# Side-chain replacements in a minibinder against a zinc ribbon protein

The target was a C4-type zinc ribbon domain-containing protein from Verrucomicrobiota, possibly a single domain of it.

Target sequence: MLSAQPTLLRVPSTSPEHQAVVAGLREQVPNPILAHYLRLVEQGRKGVAPVRHGVCTACHMRVPASMTGSLMKQDDLTLCENCGCYLFLPAEEMQAMLPKKPVAAAVGRKTRRTSEAAAV

The starting binder was a helical minibinder of 94 residues: SIIERIAKILERLIELFFDPEEREVFKRRLREALEEVERRGLKDEEAEEAIIRLLKKMAEEYSSEARANFYFIINIFKQAMKSIKERERRRSGG

Predicted structure:
Amino acid sequence: MLSAQPTLLRVPSTSPEHQAVVAGLREQVPNPILAHYLRLVEQGRKGVAPVRHGVCTACHMRVPASMTGSLMKQDDLTLCENCGCYLFLPAEEMQAMLPKKPVAAAVGRKTRRTSEAAAV
Amino acid sequence: SIIERIAKILERLIELFFDPEEREVFKRRLREALEEVERRGLKDEEAEEAIIRLLKKMAEEYSSEARANFYFIINIFKQAMKSIKERERRRSGG
């Protein structure tokens, strides 16, 4: 199974391997978001964390409801307001964050077939 | 070309999270997708979207923590492509 684990967290920031990867990324993919991520990793921090049960899994603080729209788009990167890591909302957590729909009205229409089903 | 740029950026980004063995698996899958993009004659944005769909499909093969890292790559890739297109527009216009 592929792990996709932070390779840079597995080597010291002083190692030639770490420095070569960082140098290549900064040169070939200049990006402020990546630069922020690299700073966190150089400090020994994860830099990216999934949200679980409405909580940032890096710092374990609740993610404000106001960030829900940004997280669900996935076209924008969202920073944790407490620890500064980038947040990801897994698809299985998206359902839990959506407003519940009223069920009674829709179910009532479906059960209107009771008269037809009763003939059986 | 857009295909070469997509490959260069993504092969660089996977160094964040992938061991050499995993990088070779990724590169193989990416190469296959890029060959299909070329066969279909997809243009810049359509090619980019096709690759993004592949990346999202691949991400679902991982646990939620590893998926977060994969989606980070996807978002950085999208922004890198946007920046490159903006730089190329300014160069040819200036």

The site combined a helical region of the target, including L25, I33 and Y37, with strands carrying V48, P50, Y86 and F88, and the surrounding loops. Binder helices 1 and 4 supplied most of the contacts. Every structure and binding effect described here was predicted by computation, and none was measured. Each variant was built on and compared with the reference, meaning the best design up to that point.

## Helix 4 and the end of helix 1

The first variant combined I14V with Y71L and ranked far lower, with no reliable binding pose. Binder I14 had made no steady target contact, whereas Y71, on helix 4, had rested against target Q74 and F88. Losing that broad aromatic surface was the likelier cause, although the pair could not establish it.

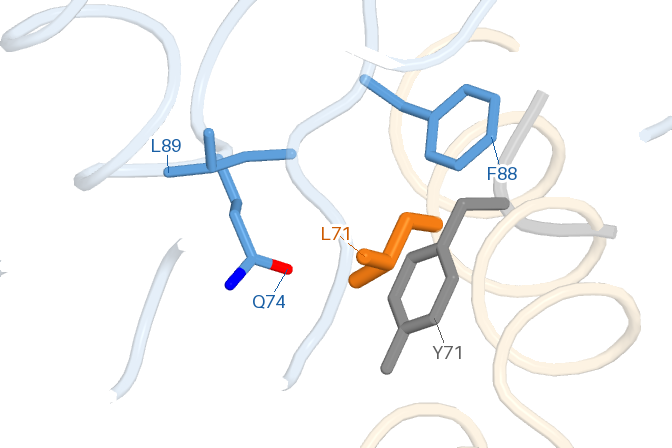
Y71L near target Q74, F88 and L89, with the old side chain in gray, the new one in orange and target residues in blue. In every panel, a dashed line is a polar contact in that particular model; the description keeps to bonds found in a majority of the models.

L16M with E65D was predicted to bind more weakly. On helix 1, methionine kept the leucine's contacts with target T7, L25 and Y37 and also reached L8 and L34. On helix 4, the shorter aspartate lost the salt bridge to target K46 and lay against P50, which binder A68 no longer touched. The methionine's wider reach did not make the pair an improvement.

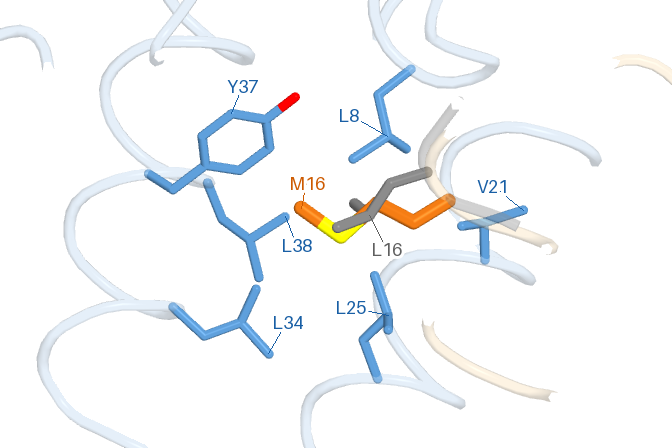
L16M among target L8, V21, L25, L34, Y37 and L38.

P20G, at the start of helix 2, also ranked lower. Neither residue touched the target steadily. Elsewhere, binder I9 and L16 gained contacts with target V29 and L8, respectively, while binder F18 lost its backbone hydrogen bond to T7. Exchanging rigid proline for flexible glycine may have loosened the neighboring turn.

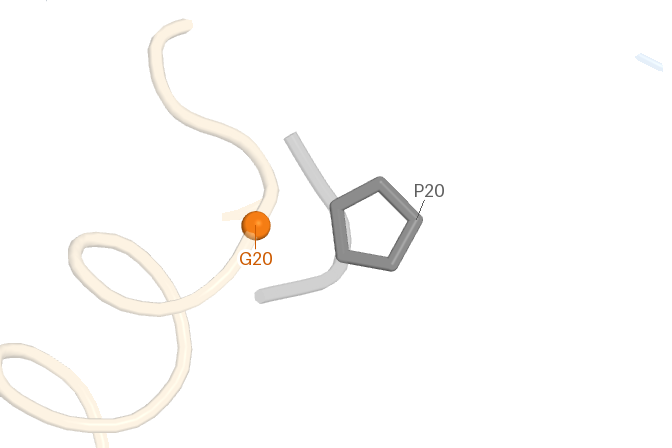
P20G, with the old binder laid onto the new pose and no target residue close enough to draw.

Pairing I14V with S64G gave weaker predicted binding. Binder position 14 again stayed off the target. S64 had sat against target P90, but glycine only grazed P50, and binder I76 lost its contact with target L34. Glycine may have destabilized the start of helix 4. Because a pose survived here despite I14V, suspicion for the first variant's result fell further on Y71L.

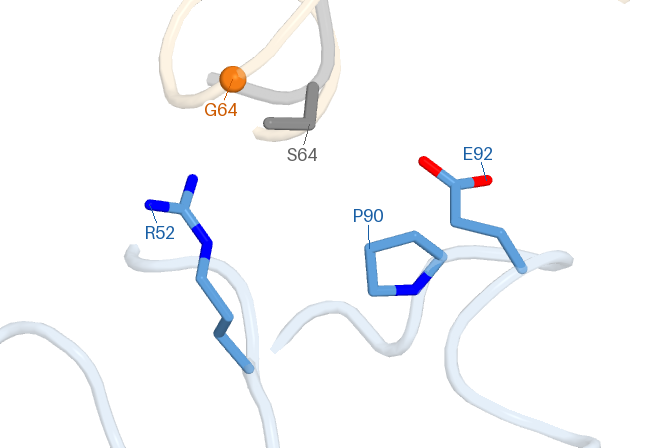
S64G near target R52, P90 and E92.

## Helix 1 and the target's helical region

With F17V, the design ranked higher. The phenylalanine, at the end of helix 1, had contacted Y37 and the target's N-terminal A4, Q5 and P6, including a backbone hydrogen bond to Q5. Valine retained only Y37. The pose shifted, the binder's backbone hydrogen bonds to target T7 disappeared, and binder I9, L13 and E15 met target Q28, L25 and V21, respectively. The smaller side chain probably let helix 1 settle against the helical region with less reliance on the N-terminal segment. This variant became the reference.

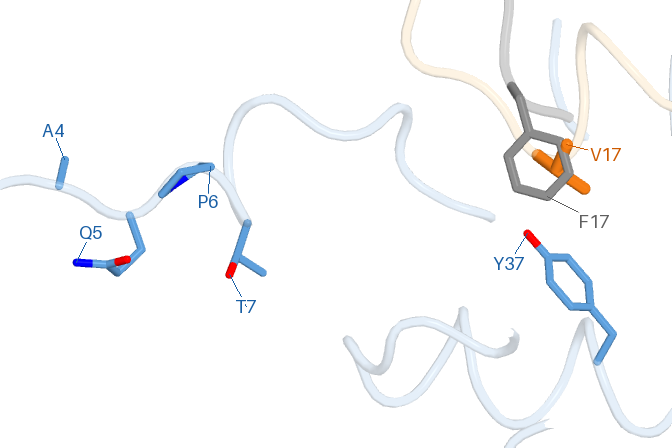
F17V beside target A4, Q5, P6, T7 and Y37.

R12Q and Q79I together were predicted to bind more tightly. On helix 1, glutamine kept the arginine's packing against target G24 and L25 but gave up V21 and a hydrogen bond to Q28. On helix 4, Q79 had only brushed target N31 and I33, whereas isoleucine rested on P30, a suitable partner for a nonpolar side chain. Binder N75 also gained a hydrogen bond to the backbone of target Q74, and binder A80 reached Q28, although V17's contact with Y37 faded. Neither replacement could be credited alone, and both joined the reference.

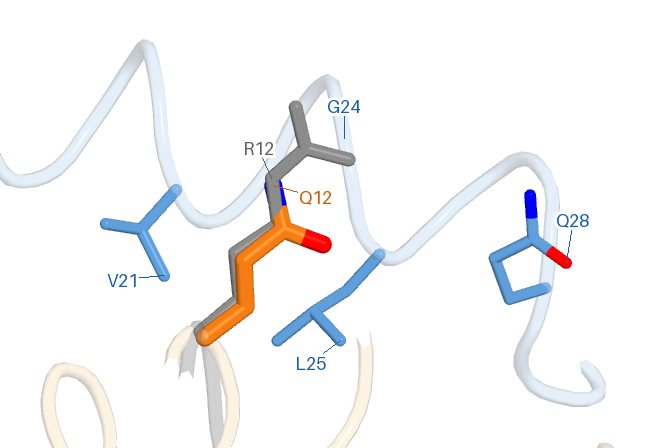
R12Q beside target V21, G24, L25 and Q28.

## The strand face and neighboring helices

The variant carrying E65D and R67Y ranked lower. Aspartate kept the glutamate's contact with target P50 and added a salt bridge to K46. Binder R67 had lain on target F88 and formed a salt bridge with E92. Tyrosine traded these for hydrogen bonds to Q74 and the L89 backbone, plus packing on L89 and P90. Binder F72 also lost target L77. The arginine's combination of reach and charge may have mattered, but E65D confounded that reading.

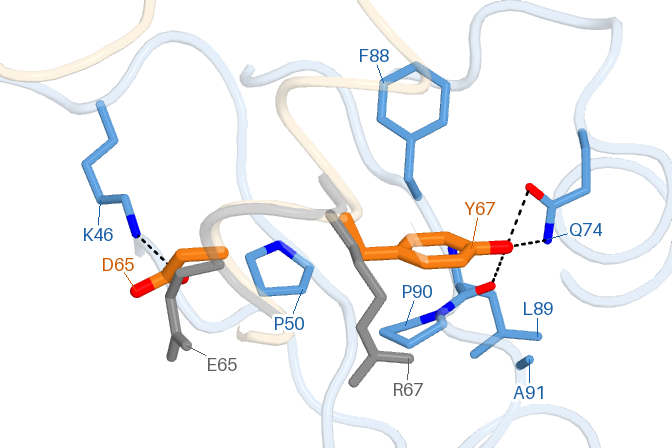
R67Y and E65D near target K46, P50, Q74, F88, L89 and P90.

L13E alone ranked far lower, and the model could not place the binder with confidence. The leucine, on helix 1, had packed against target L25. Burying a carboxylate against that hydrocarbon would probably strip it of water without offering a polar partner.

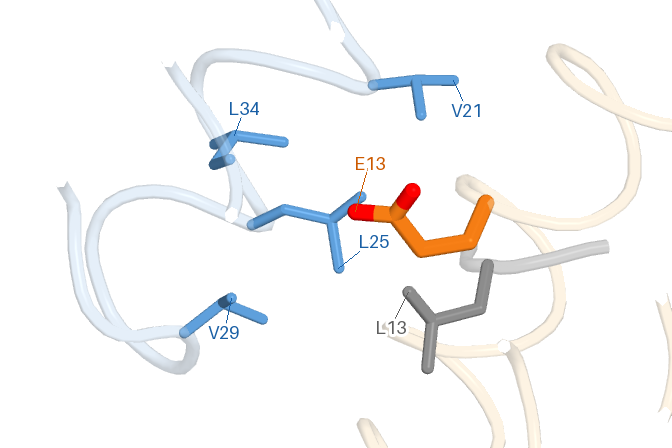
L13E laid onto the earlier design's pose, near target V21, L25, V29 and L34.

Predicted binding was much weaker for E65D with F72Y, which yielded no dependable pose. Binder E65 had touched target P50, while F72, on helix 4, had nestled among Y37, V48, L77 and Y86. Earlier variants containing E65D had kept a pose, which pointed toward F72Y. The pocket may have lacked room or a hydrogen-bond partner for the added hydroxyl.

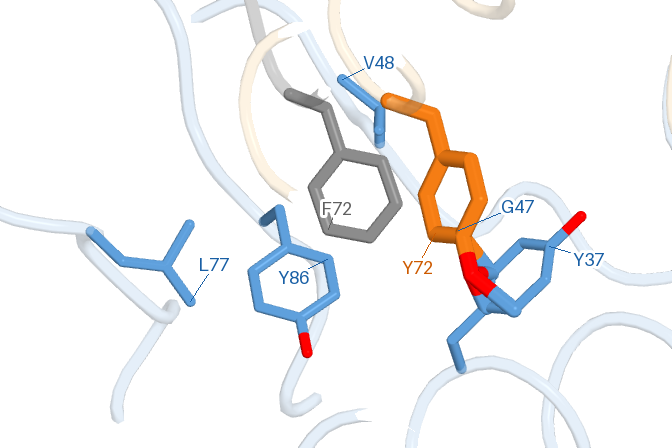
F72Y among target Y37, G47, V48, L77 and Y86.

R23V left the ranking essentially unchanged. This helix 2 position made no steady target contact as either residue. Binder V17 regained target Y37, and binder K56 and K78 formed salt bridges with target D75, without an evident net benefit. The reference kept R23.

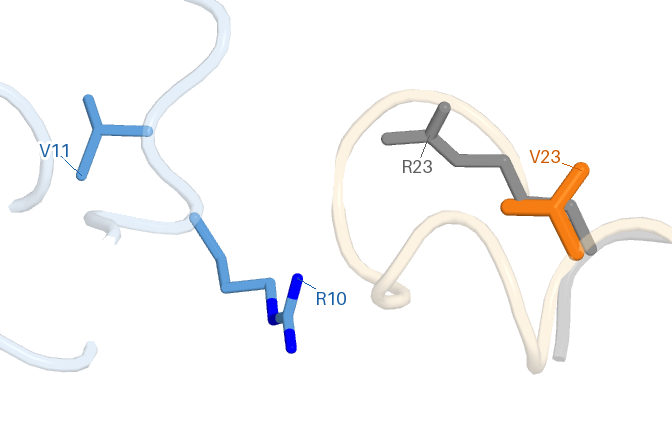
R23V near target R10 and V11.

## Side chains between the target's helices and strands

Q12F with V17K ranked far lower and left the pose uncertain. Binder Q12 had lain across target G24 and L25, and V17 had just brushed Y37. A rigid ring at position 12 may have crowded the target helix, while lysine brought a charge beside an aromatic surface. Either could have been responsible.

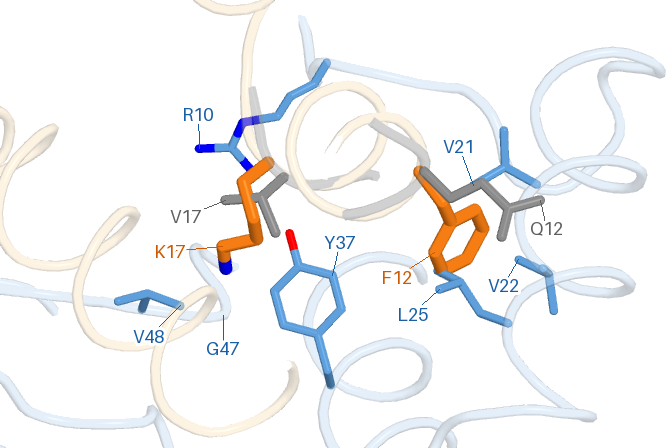
Q12F and V17K laid onto the earlier design's pose, near target R10, V21, L25, Y37 and V48.

F72I with I76V was predicted to bind much more weakly, again without a credible pose. Both replacements kept helix 4 hydrophobic but reduced its bulk. Binder F72 had filled the pocket by target Y37 and Y86, and I76 had covered V29 and I33. Shrinking both plausibly left gaps, suggesting that shape mattered as well as hydrophobicity.

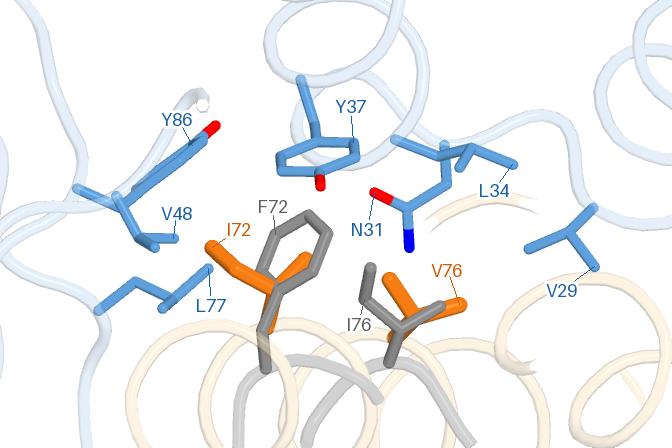
F72I and I76V near target V29, L34, Y37, V48, L77 and Y86.

The ranking also fell steeply for V17W with A68Y, and no convincing complex emerged. Binder A68, on helix 4, had fitted against target P50 and F88, probably leaving little room for tyrosine. Tryptophan restored bulk near target Y37, where replacing phenylalanine with valine had helped. Crowding at either position could explain the result.

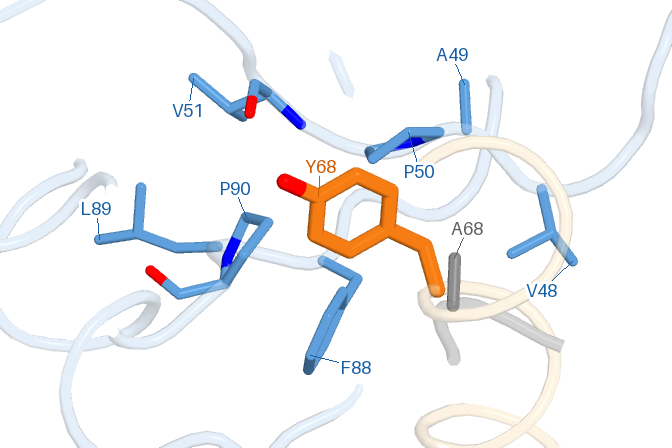
A68Y laid onto the earlier design's pose, near target V48, A49, P50, F88 and P90.

Q12W by itself ranked far lower, with no trustworthy pose. Glutamine had rested on target G24 and L25, as had the long but flexible arginine before it. A broad, rigid indole apparently did not suit that close helix contact. This reading also fitted the earlier variant containing Q12F.

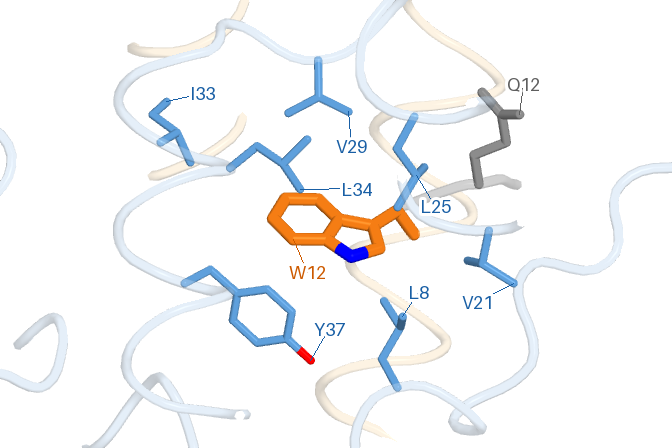
Q12W near target L8, V21, L25, V29, I33, L34 and Y37.

For L13Q with R67I, predicted binding was far weaker and the binder's placement was unresolved. Glutamine put a polar group where binder L13 had met target L25, and isoleucine could not reproduce R67's salt bridge to target E92. The result echoed both L13E and the R67Y pair, but did not separate the two positions.

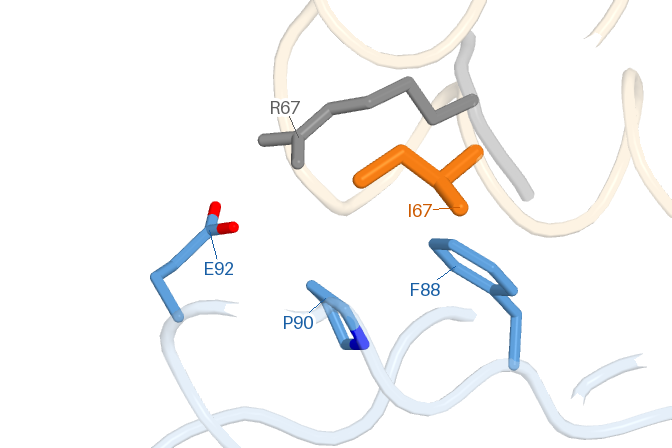
R67I laid onto the earlier design's pose, near target F88, P90 and E92.

## The rim of the interface

R31E with S83R ranked higher. Binder position 31, on helix 2, stayed away from the target. S83, late in helix 4, had also made no steady contact, but arginine reached the backbone of target Q28 and V29 with hydrogen bonds and lay against P30. Binder R87 gained a hydrogen bond to Q28 as well. Arginine is well suited to donating hydrogen bonds to exposed carbonyls, making S83R the more apparent explanation, though R31E could have contributed indirectly. Both were carried into the reference.

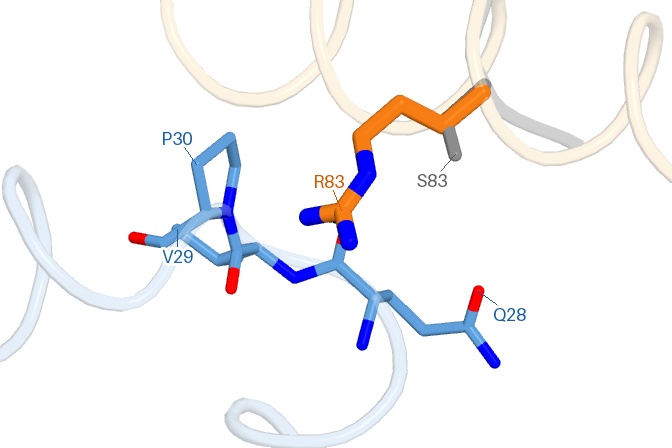
S83R beside target Q28, V29 and P30.

E15A made no appreciable difference to predicted binding. Glutamate and alanine both touched target V21 from helix 1, suggesting that this contact needed neither the charge nor the longer side chain. The reference retained E15.

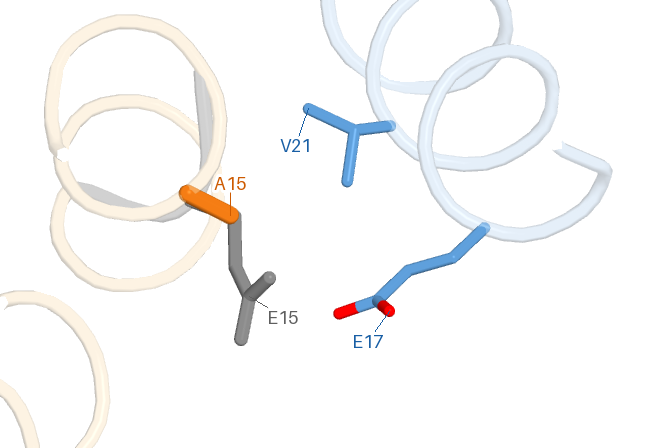
E15A near target E17 and V21.

N75R ranked lower. Both residues packed from helix 4 against target D75 and L77, but the hydrogen bond moved from the backbone of Q74 to that of D75. The arginine formed no salt bridge with the nearby aspartates, although binder K78 gained one to target D75. The contacts did not clearly explain the decline, and N75 was kept.

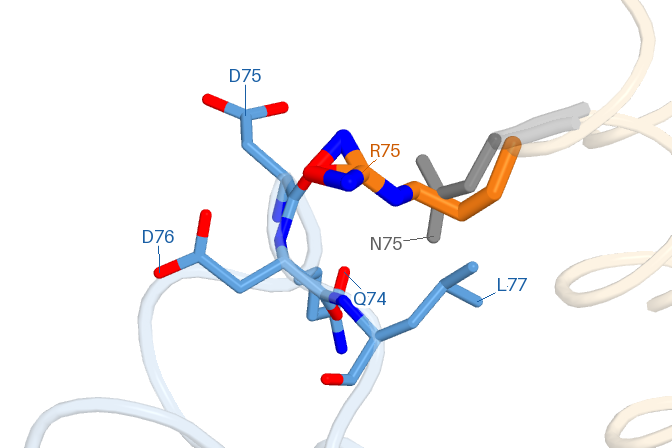
N75R beside target Q74, D75, D76 and L77.

## The resulting interface

The best design carried R12Q, F17V, R31E, Q79I and S83R. It ranked far higher than the start and had a confidently predicted interface.

Final sequence: SIIERIAKILEQLIELVFDPEEREVFKRRLEEALEEVERRGLKDEEAEEAIIRLLKKMAEEYSSEARANFYFIINIFKIAMKRIKERERRRSGG

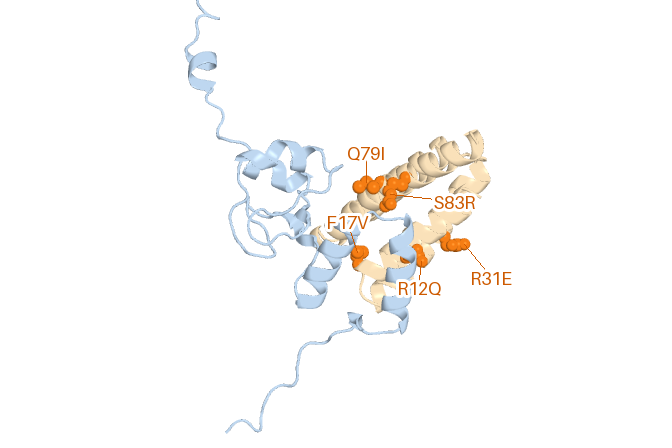
The whole final complex, with the target in pale blue, the binder in pale orange and side chains that differ from the start as orange spheres.

On binder helix 1, the predictions favored hydrophobic L13 and L16 against target L25, a compact valine at position 17 beside Y37, and a flexible polar residue at position 12. Position 15 tolerated alanine, and the proline just beyond the helix was preferred to glycine.

On binder helix 4, they favored F72 in the pocket formed by target Y37, V48, L77 and Y86, with I76 alongside. The strand face was best served by a small A68, aromatic Y71 on target F88, and R67 reaching E92. At the rim, the preferred residues were N75 for the backbone of target Q74, nonpolar I79 on P30, and R83 for the Q28 and V29 backbone. Many of these preferences came from paired replacements and remained tentative.

The clearest things to avoid, by these predictions, were a negative charge at binder position 13 and a bulky ring at position 12. Paired variants also argued against enlarging A68 or V17, shrinking Y71 or the F72 and I76 pair, and adding a hydroxyl to F72. Additional contacts alone did not reliably raise a design's ranking.